An antibody that binds a small helical protein has to satisfy two kinds of chemistry at once: it must cover exposed hydrocarbon while replacing the water that nearby amides and charges give up. The site here, on mitochondrial Cx9C motif-containing protein 4 from Clavispora lusitaniae, mixed both kinds of surface across its helices and loops.

Target sequence: MSKPESCDENACKPFACAIQDCLIENGYNESKCTKAIDNLYKCCKQFYEENGPDAASVCCPKFNLLQLKLKQRSLGKIDAELIQSRK

Starting antibody Fv: VH: QVQLQQSGPRLVRPSQTLSLTCAISGDSVDGGYLTWSWIRQSPSRGLEWLGRTILAVVRLDDYAVSVKSRITVNPDTSRNQFTLQLNSVTPEDTALYYCARYSSSPEIDGGYFDYWGQGTLVTVSS VL: QSALTQPASVSGSPGQSITISCTGTSSDIGRKNYVSWYQQHPDKAPKVLLYEVSKRASGVSSRFSGSKSGNTASLTISGLQAEDQADYHCSSLAPNGNEVFGGGTKLTVL

Predicted starting complex, target first:
Amino acid sequence: MSKPESCDENACKPFACAIQDCLIENGYNESKCTKAIDNLYKCCKQFYEENGPDAASVCCPKFNLLQLKLKQRSLGKIDAELIQSRK
Amino acid sequence: QVQLQQSGPRLVRPSQTLSLTCAISGDSVDGGYLTWSWIRQSPSRGLEWLGRTILAVVRLDDYAVSVKSRITVNPDTSRNQFTLQLNSVTPEDTALYYCARYSSSPEIDGGYFDYWGQGTLVTVSS
Amino acid sequence: QSALTQPASVSGSPGQSITISCTGTSSDIGRKNYVSWYQQHPDKAPKVLLYEVSKRASGVSSRFSGSKSGNTASLTISGLQAEDQADYHCSSLAPNGNEVFGGGTKLTVL
């Protein structure tokens, strides 16, 4: 049973591809890819605004997780510093 | 203090699905800049990375080529845990299974596995 | 099979220095500085010693040092102690994003 290609299926595909490229280039150090990740979150926010909370996109987090990430990221630098301080 | 606590069956029959759970305390599975992996160990193959989940983008979960047709790693934010599901197991899947956190930050290049679960020895046998 | 090659075993006497090699390819160890080393005592999970070739994780003794030349990374343990007797694993990142490990090295302290 094959898994769907992560970059192939919807309007947010370019942003998901950008994250994948960034992760590969940076050794899967997600902290180097925050701009690309935020760009995807913005795209996925629009996706759910247009399609409702029960919609699905293979390139987006589920609605409830996206809401949490948008809330965390609206506190921007503070959330990133808190995440870094855990290390 | 971050701790990873594993649970799941220790004996699985061939062709069945192996399911393991890694519960996280002292950290959040949905914290940014962290990825969560499953790694197994056997005398013949040593440590073998199986896959990771990247909670920011579920479709970017990565799996080792050797198992990618059979594996899913799923986060569960409501229970603060992540799971391994490995379908259609054979005796070759007998191993000690670990979950691990991949630590990364802006000041390092790449990352490393800084916290590991206690390990679950899974035997696949009829 | 392991993607990185380590000697199966090494040994040393207390107080001596030993070096464990980890050989990969130009596509992993030779490509970037994504090299980590893990110590594993019997019946325990691995514990990170070094990352980024030579940086020590928090709480790791300065007796542990690392380096890389070409496609080969090295872990050096100086001032060998009995508690250093363990398995040692290297790891790197393949260009497809997969983590790869060496086969492991059993260190015996004589």
């Amino acid at each position: 049973m094959s898994k769907p290609e992560s970059c192939d299926e919807n309007a947010c595909k370019p942003f998901a591809c950008a994250i994948q490229d960034c992760l590969i280039e940076n050794g899967y150090n997600e902290s180097k890819c925050t701009k690309a990740i935020d760009n995807l979150y913005k795209c996925c926010k629009q996706f759910y605004e247009e399609n409702g909370p029960d919609a699905a996109s293979v390139c987006c987090p589920k609605f409830n997780l996206l809401q949490l990430k948008l809330k965390q990221r609206s506190l921007g630098k503070i959330d990133a510093e808190l995440i870094q301080s855990r290390k | 203090q971050v701790q990873l606590q594993q649970s799941g069956p220790r004996l699985v029959r061939p062709s069945q699905t192996l399911s393991l759970t890694c519960a996280i305390s002292g950290d959040s599975v949905d914290g940014g800049y962290l990825t969560w992996s499953w790694i197994r160990q056997s005398p013949s193959r040593g440590l073998e990375w199986l896959g990771r989940t990247i909670l920011a983008v579920v479709r970017l979960d990565d799996y080792a080529v050797s198992v990618k047709s059979r594996i899913t790693v799923n986060p569960d934010t409501s229970r603060n845990q992540f799971t391994l599901q490995l379908n259609s197991v054979t005796p070759e899947d007998t191993a000690l299974y670990y979950c691990a956190r991949y630590s990364s930050s802006p000041e390092i290049d790449g990352g490393y596995f800084d916290y590991w679960g206690q390990g679950t020895l899974v035997t696949v046998s009829s | 099979q392991s993607a990185l090659t380590q000697p199966a075993s090494v040994s040393g006497s207390p107080g001596q220095s030993i070096t464990i090699s980890c050989t990969g390819t130009s596509s992993d160890i030779g490509r970037k500085n994504y090299v980590s080393w893990y110590q594993q005592h019997p019946d325990k999970a691995p514990k990170v010693l070094l990352y980024e070739v030579s940086k020590r994780a928090s709480g790791v003794s300065s007796r542990f040092s690392g380096s890389k030349s070409g496609n080969t990374a090295s872990l050096t343990i100086s001032g060998l102690q009995a508690e250093d007797q363990a398995d040692y694993h290297c790891s790197s990142l393949a260009p497809n994003g997969n983590e790869v490990f060496g086969g492991g090295t059993k260190l015996t302290v004589l």

All structures were predicted, and each change in binding reflects how a model rated that variant's interface, with nothing measured. The prefixes H: and L: mark the binder's heavy and light chains, and residues without a prefix belong to the target. Numbering runs sequentially along each chain and follows no antibody scheme.

In the starting model, H:R52, H:I54, H:D62 and H:Y102 surrounded Y28 in a short target loop, while CDR-H3 hydrogen-bonded to N29, S31 and K32. The light chain met E25 and G27, and CDR-H2 reached I19, Q20, L40 and C59. This was the initial working design, the one each variant was built on and compared with until a better one replaced it.

The first variant combined H:G32F with L:Y34Q, and the modelled interaction became far weaker. In CDR-H1, the glycine had only grazed E30 and K69. In CDR-L1, the tyrosine had rested on G27 and hydrogen-bonded to the backbone of E25 and G27. The variant could not be placed reliably on the target, so its contacts were unknown. Added bulk at one position, the lost ring at the other, or both could have been responsible, and neither edit was kept.

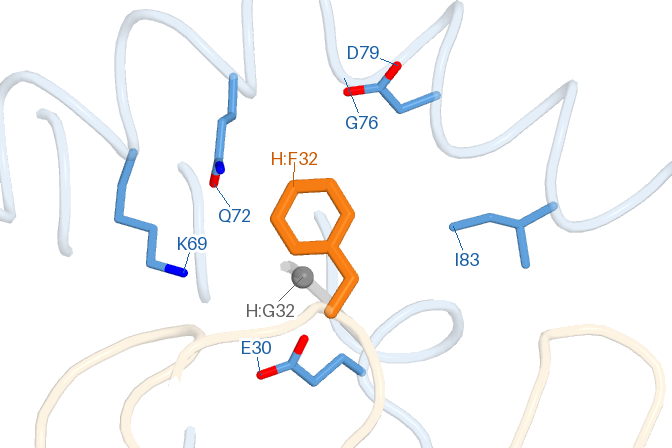
H:G32F with target E30, K69, Q72, G76, D79 and I83, showing the old side chain in gray, the new one in orange and target residues in blue. Dashes in these pictures mark polar contacts in a single prediction; some don't hold up in repeat predictions, and the text doesn't count them.

H:G31Q, also in CDR-H1, left predicted affinity about where it was. The glycine had brushed K69, and the glutamine found no lasting partner. The binder shifted, gaining contacts with Y28 and I37 while losing others with K69, I19 and Q20. These changes may have offset one another, and the edit was set aside.

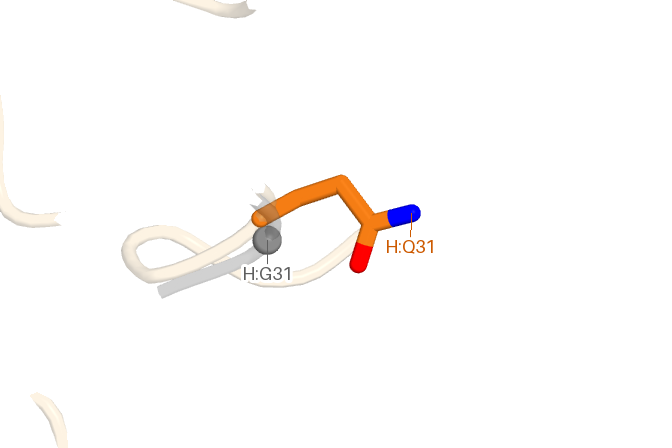
H:G31Q, with the old binder laid onto the new pose and no target residue near enough to be drawn.

In CDR-H3, H:I108R was neither favored nor disfavored by the calculation. Isoleucine had hydrogen-bonded through its backbone to N29 and K32, and arginine kept the bond to N29 in a shifted pose. A position that binds through its main chain can often accept a very different side chain, which may explain the tolerance. The working design stayed as it was.

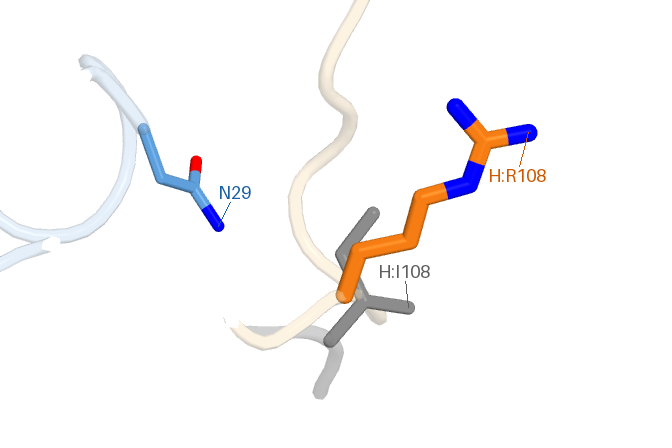
H:I108R beside target N29.

H:P106E, in the same loop, probably lowered predicted affinity. Proline had lain against S31 and made a backbone hydrogen bond to K32, whereas glutamate scarcely reached S31. As the pose moved, H:S105 also lost its bond to S31, although H:Y33 gained hydrophobic contacts. Placing a charge where a nonpolar ring had sat may have been costly. The edit was dropped.

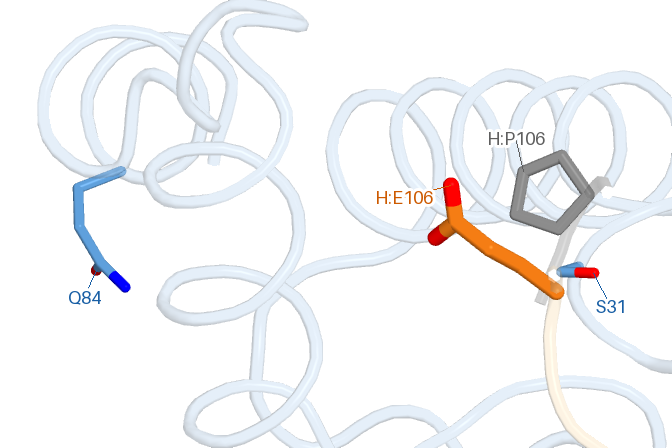
H:P106E with target S31 and Q84.

With H:G32S, the modelled interface improved greatly. Little happened at the residue itself: glycine had skimmed E30 and K69, and serine skimmed only E30. The binder as a whole, however, settled differently. H:Y33 now lay against N29, H:T35 met Y28, and H:R52 hydrogen-bonded to Y28, while contacts with K69, I19 and the G27 backbone were lost. Glycine allows unusual backbone freedom, so giving this position a side chain may have steadied CDR-H1 in a shape that suited the target loop. This variant became the working design.

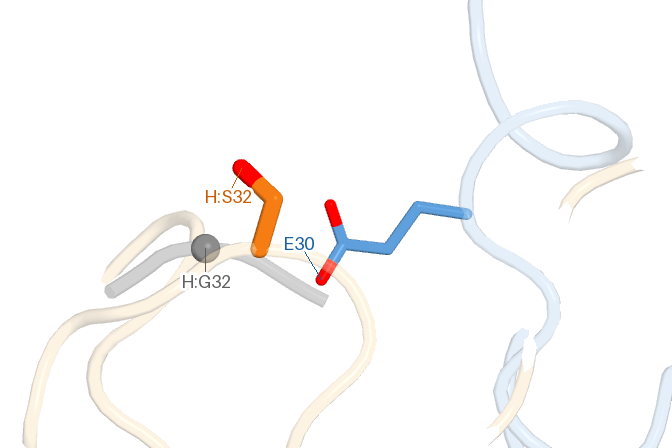
H:G32S near target E30, with the old binder laid onto the new pose.

Predicted affinity fell sharply with H:Y102L in CDR-H3. Leucine still touched Y28, as tyrosine had, but the pose shifted. H:Y33 left N29, H:T35 left Y28 and H:V57 left I37, and new contacts elsewhere evidently did not compensate. A branched aliphatic group offers a different surface from a flat ring, and it may have failed to hold Y28 in register with its other partners. Tyrosine was retained.

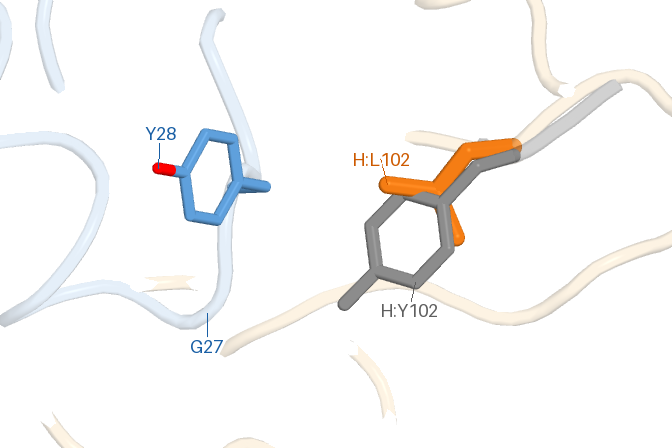
H:Y102L with target G27 and Y28, the old binder superimposed on the new pose.

H:G110H, further along CDR-H3, made no appreciable difference to the modelled interaction. Glycine had been at the edge of contact with N26 and G27, and histidine settled against G27. A salt bridge appeared between H:D109 and target K32, along with hydrogen bonds to the target backbone, while L:Y34 lost touch with N26. The contacts did not explain why these gains brought no benefit, and the edit was not carried forward.

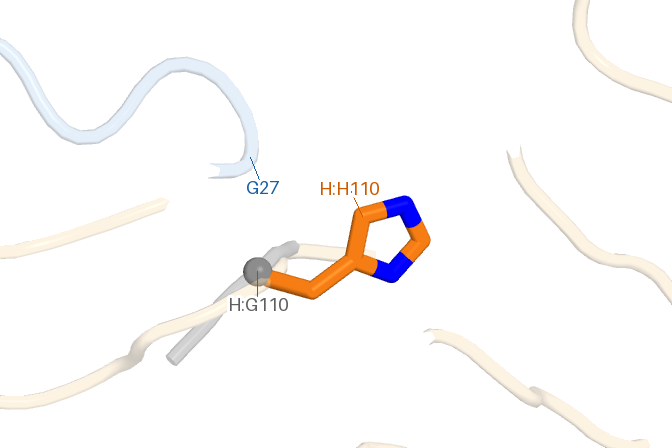
H:G110H beside target G27.

H:Y102Q put a polar amide at the position tested earlier with leucine, and the modelled interface deteriorated. Where tyrosine had pressed against Y28, glutamine made no consistent contact, and contacts with S31, Y41 and C60 disappeared elsewhere. Since neither a hydrophobic nor a hydrogen-bonding substitute had served, the likeliest requirement was the size and shape of the aromatic ring. The working design kept its tyrosine.

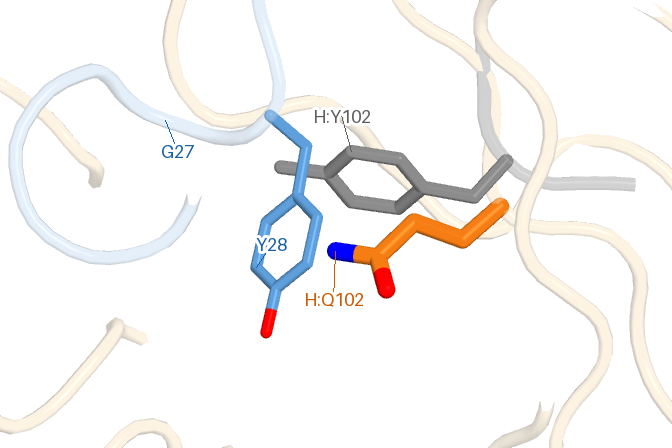
H:Y102Q with target G27 and Y28.

The calculation disfavored H:Y33H in CDR-H1. Tyrosine had stretched across N29, E30 and S31. Histidine kept the backbone hydrogen bond to E30 and even added a bond to S31, but it no longer covered N29. H:T35 also parted from Y28, and H:L60 and H:D61 from Q20. The larger ring's coverage seemed to be worth more than an extra hydrogen bond, which always has to compete with water. The edit was discarded.

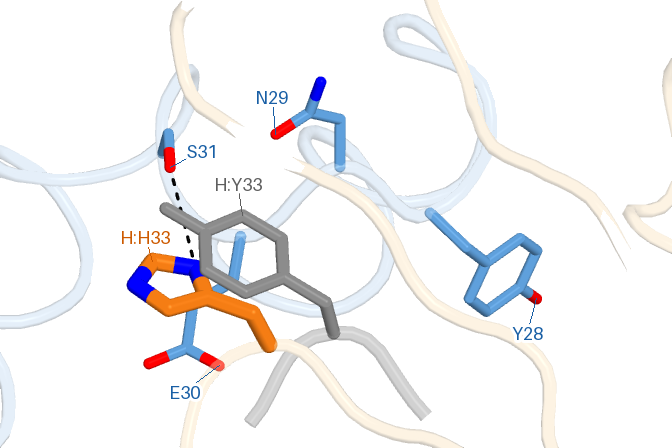
H:Y33H with target Y28, N29, E30 and S31.

Pairing H:I108R with L:Y34F made the modelled interaction slightly stronger. Arginine preserved the backbone bond to N29. Phenylalanine gave up tyrosine's hydrogen bonds to the E25 and G27 backbone but still lay across E25, N26 and G27, suggesting that the hydroxyl was dispensable. Nearby, L:K32 gained contact with E25, while H:P106 lost its packing on S31. H:I108R had been neutral alone, but in a different background, so the gain could not be assigned to either edit. Both entered the working design.

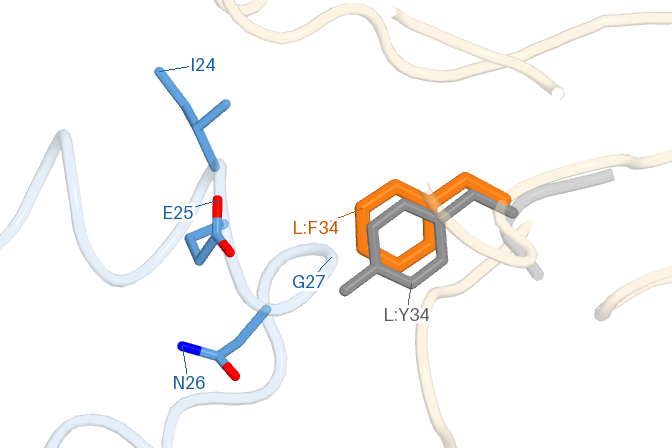
L:Y34F with target I24, E25, N26 and G27.

Predicted affinity held steady with H:S32I. Like serine, isoleucine made only glancing contact with E30. That such different side chains performed alike argued against a special role for the serine hydroxyl, and fitted the idea that the earlier gain came from replacing glycine. Serine stayed.

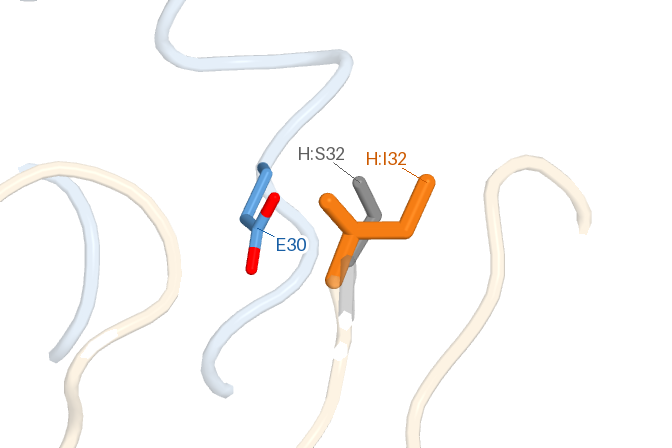
H:S32I near target E30.

H:P106L left the modelled interaction essentially unchanged. Both residues hydrogen-bonded to N29 through the backbone. Elsewhere, H:S104 gained contact with Y28 and H:Y33 lost it with S31. Proline's rigid ring therefore appeared unnecessary here. The probable penalty for glutamate might have reflected its charge, though that edit was made on an earlier design. Proline remained in place.

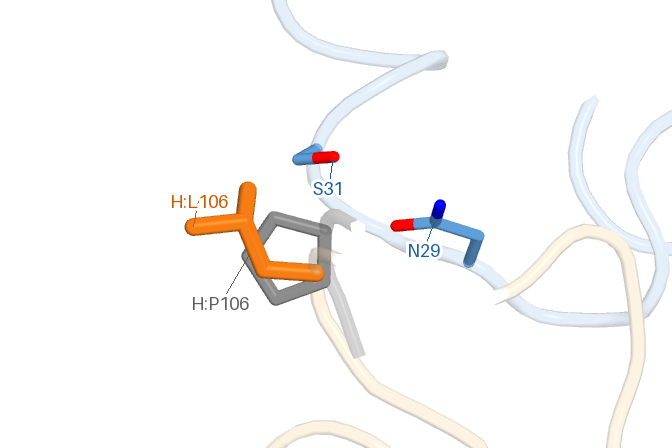
H:P106L with target N29 and S31.

In CDR-H2, H:L60T was expected to hurt binding. Threonine still contacted Q20, as leucine had, and H:D62 gained hydrogen bonds to Q20 and Y28, while L:K32 lost its packing on E25. These contacts alone did not account for the decline. One possibility was that a shorter, more polar side chain covered less of the helix face carrying I19 and L23. Leucine was kept.

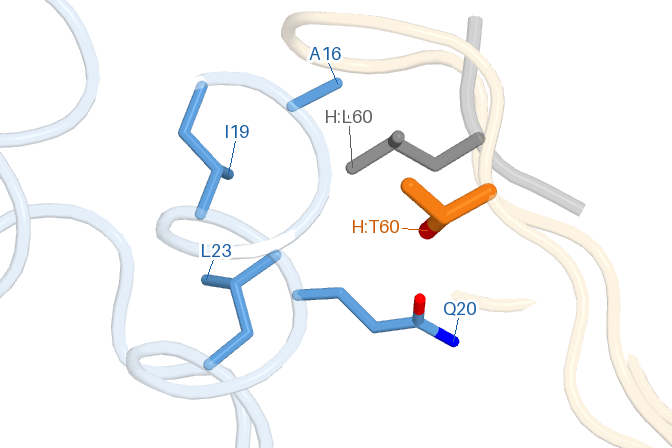
H:L60T with target A16, I19, Q20 and L23.

The variant carrying H:V58A and L:K32G came out about level with the working design in predicted affinity. In CDR-H2, valine had nestled against L40, C59, C60 and P61, while alanine only just reached L40 and C59. In CDR-L1, glycine lost the lysine's packing and salt bridge with E25, and the bridge from L:R31 went too. Exposed salt bridges often contribute little, but the contacts left it unclear why all these losses were tolerated. Neither edit was adopted.

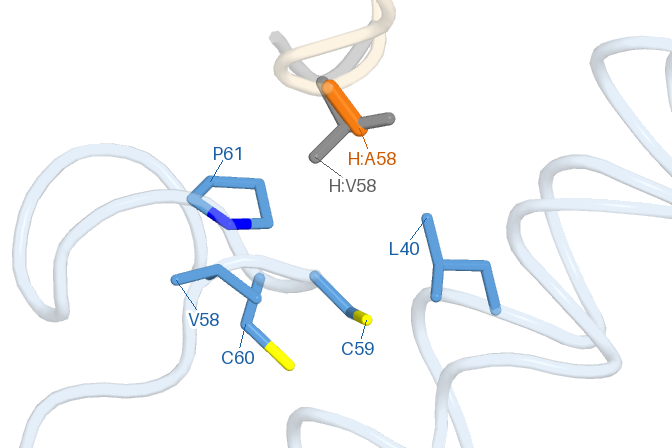
H:V58A with target L40, V58, C59, C60 and P61.

With H:I54Y in CDR-H2, predicted affinity rose. Isoleucine had hardly reached L23 and Y28. Tyrosine made close contact with both and with E30, to which it also hydrogen-bonded. Around it, the framework residue H:D62 gained hydrogen bonds to Q20 and Y28, and H:S104 closed against Y28. A long aromatic side chain with a polar tip plausibly suited this spot, where a hydrophobic patch bordered a carboxylate. The edit was carried forward.

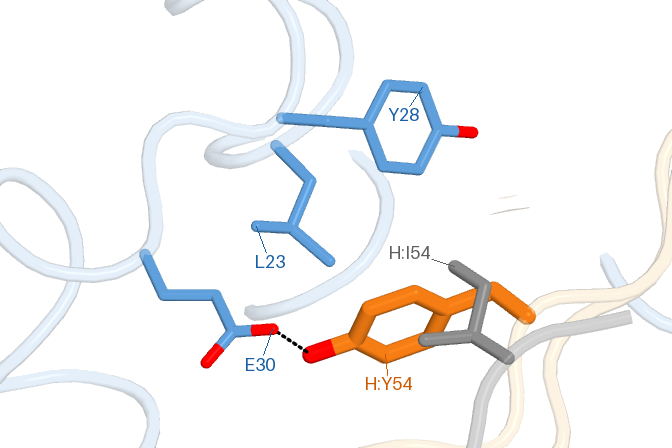
H:I54Y with target L23, Y28 and E30.

That variant was the best overall. It carried H:G32S, H:I54Y, H:I108R and L:Y34F, its interface was modelled with confidence, and its predicted binding was far stronger than that of the starting design.

Final sequence: VH: QVQLQQSGPRLVRPSQTLSLTCAISGDSVDGSYLTWSWIRQSPSRGLEWLGRTYLAVVRLDDYAVSVKSRITVNPDTSRNQFTLQLNSVTPEDTALYYCARYSSSPERDGGYFDYWGQGTLVTVSS VL: QSALTQPASVSGSPGQSITISCTGTSSDIGRKNFVSWYQQHPDKAPKVLLYEVSKRASGVSSRFSGSKSGNTASLTISGLQAEDQADYHCSSLAPNGNEVFGGGTKLTVL

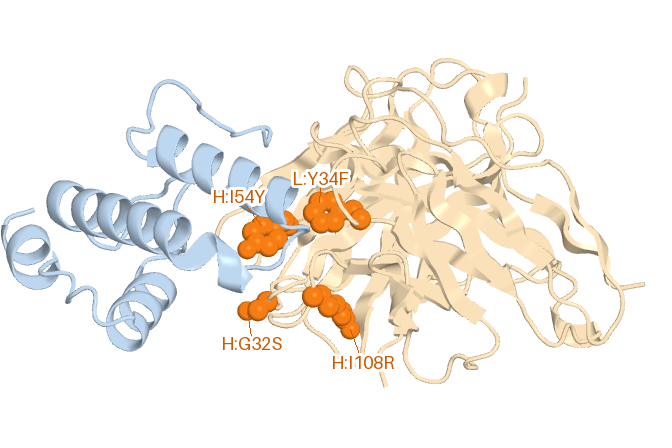
The whole final complex, with the target in pale blue, the binder in pale orange and the side chains that differ from the start as orange spheres.

Taken together, the predictions favored a binder that enclosed target Y28 and followed the loop around it. They preferred tyrosine at H:102 against Y28, at H:33 across N29 to S31, and at H:54 between L23, Y28 and E30. H:T35, H:R52, H:D62, H:S104 and L:L93 completed the surroundings of Y28, although none was varied. The calculation also favored a residue other than glycine at H:32, where serine and isoleucine served equally, and leucine over threonine at H:60 beside I19 and Q20. At L:34, an aromatic ring covered E25 to G27 with or without its hydroxyl.

CDR-H3 held N29 through its backbone and tolerated leucine at H:106, arginine at H:108 and histidine at H:110. The side chains of H:V58 and L:K32 could be trimmed together at no clear predicted cost. The edits to avoid, by these predictions, were smaller or nonaromatic replacements for H:Y33 and H:Y102, a short polar residue at H:60, the combination of H:G32F with L:Y34Q, and probably glutamate at H:106.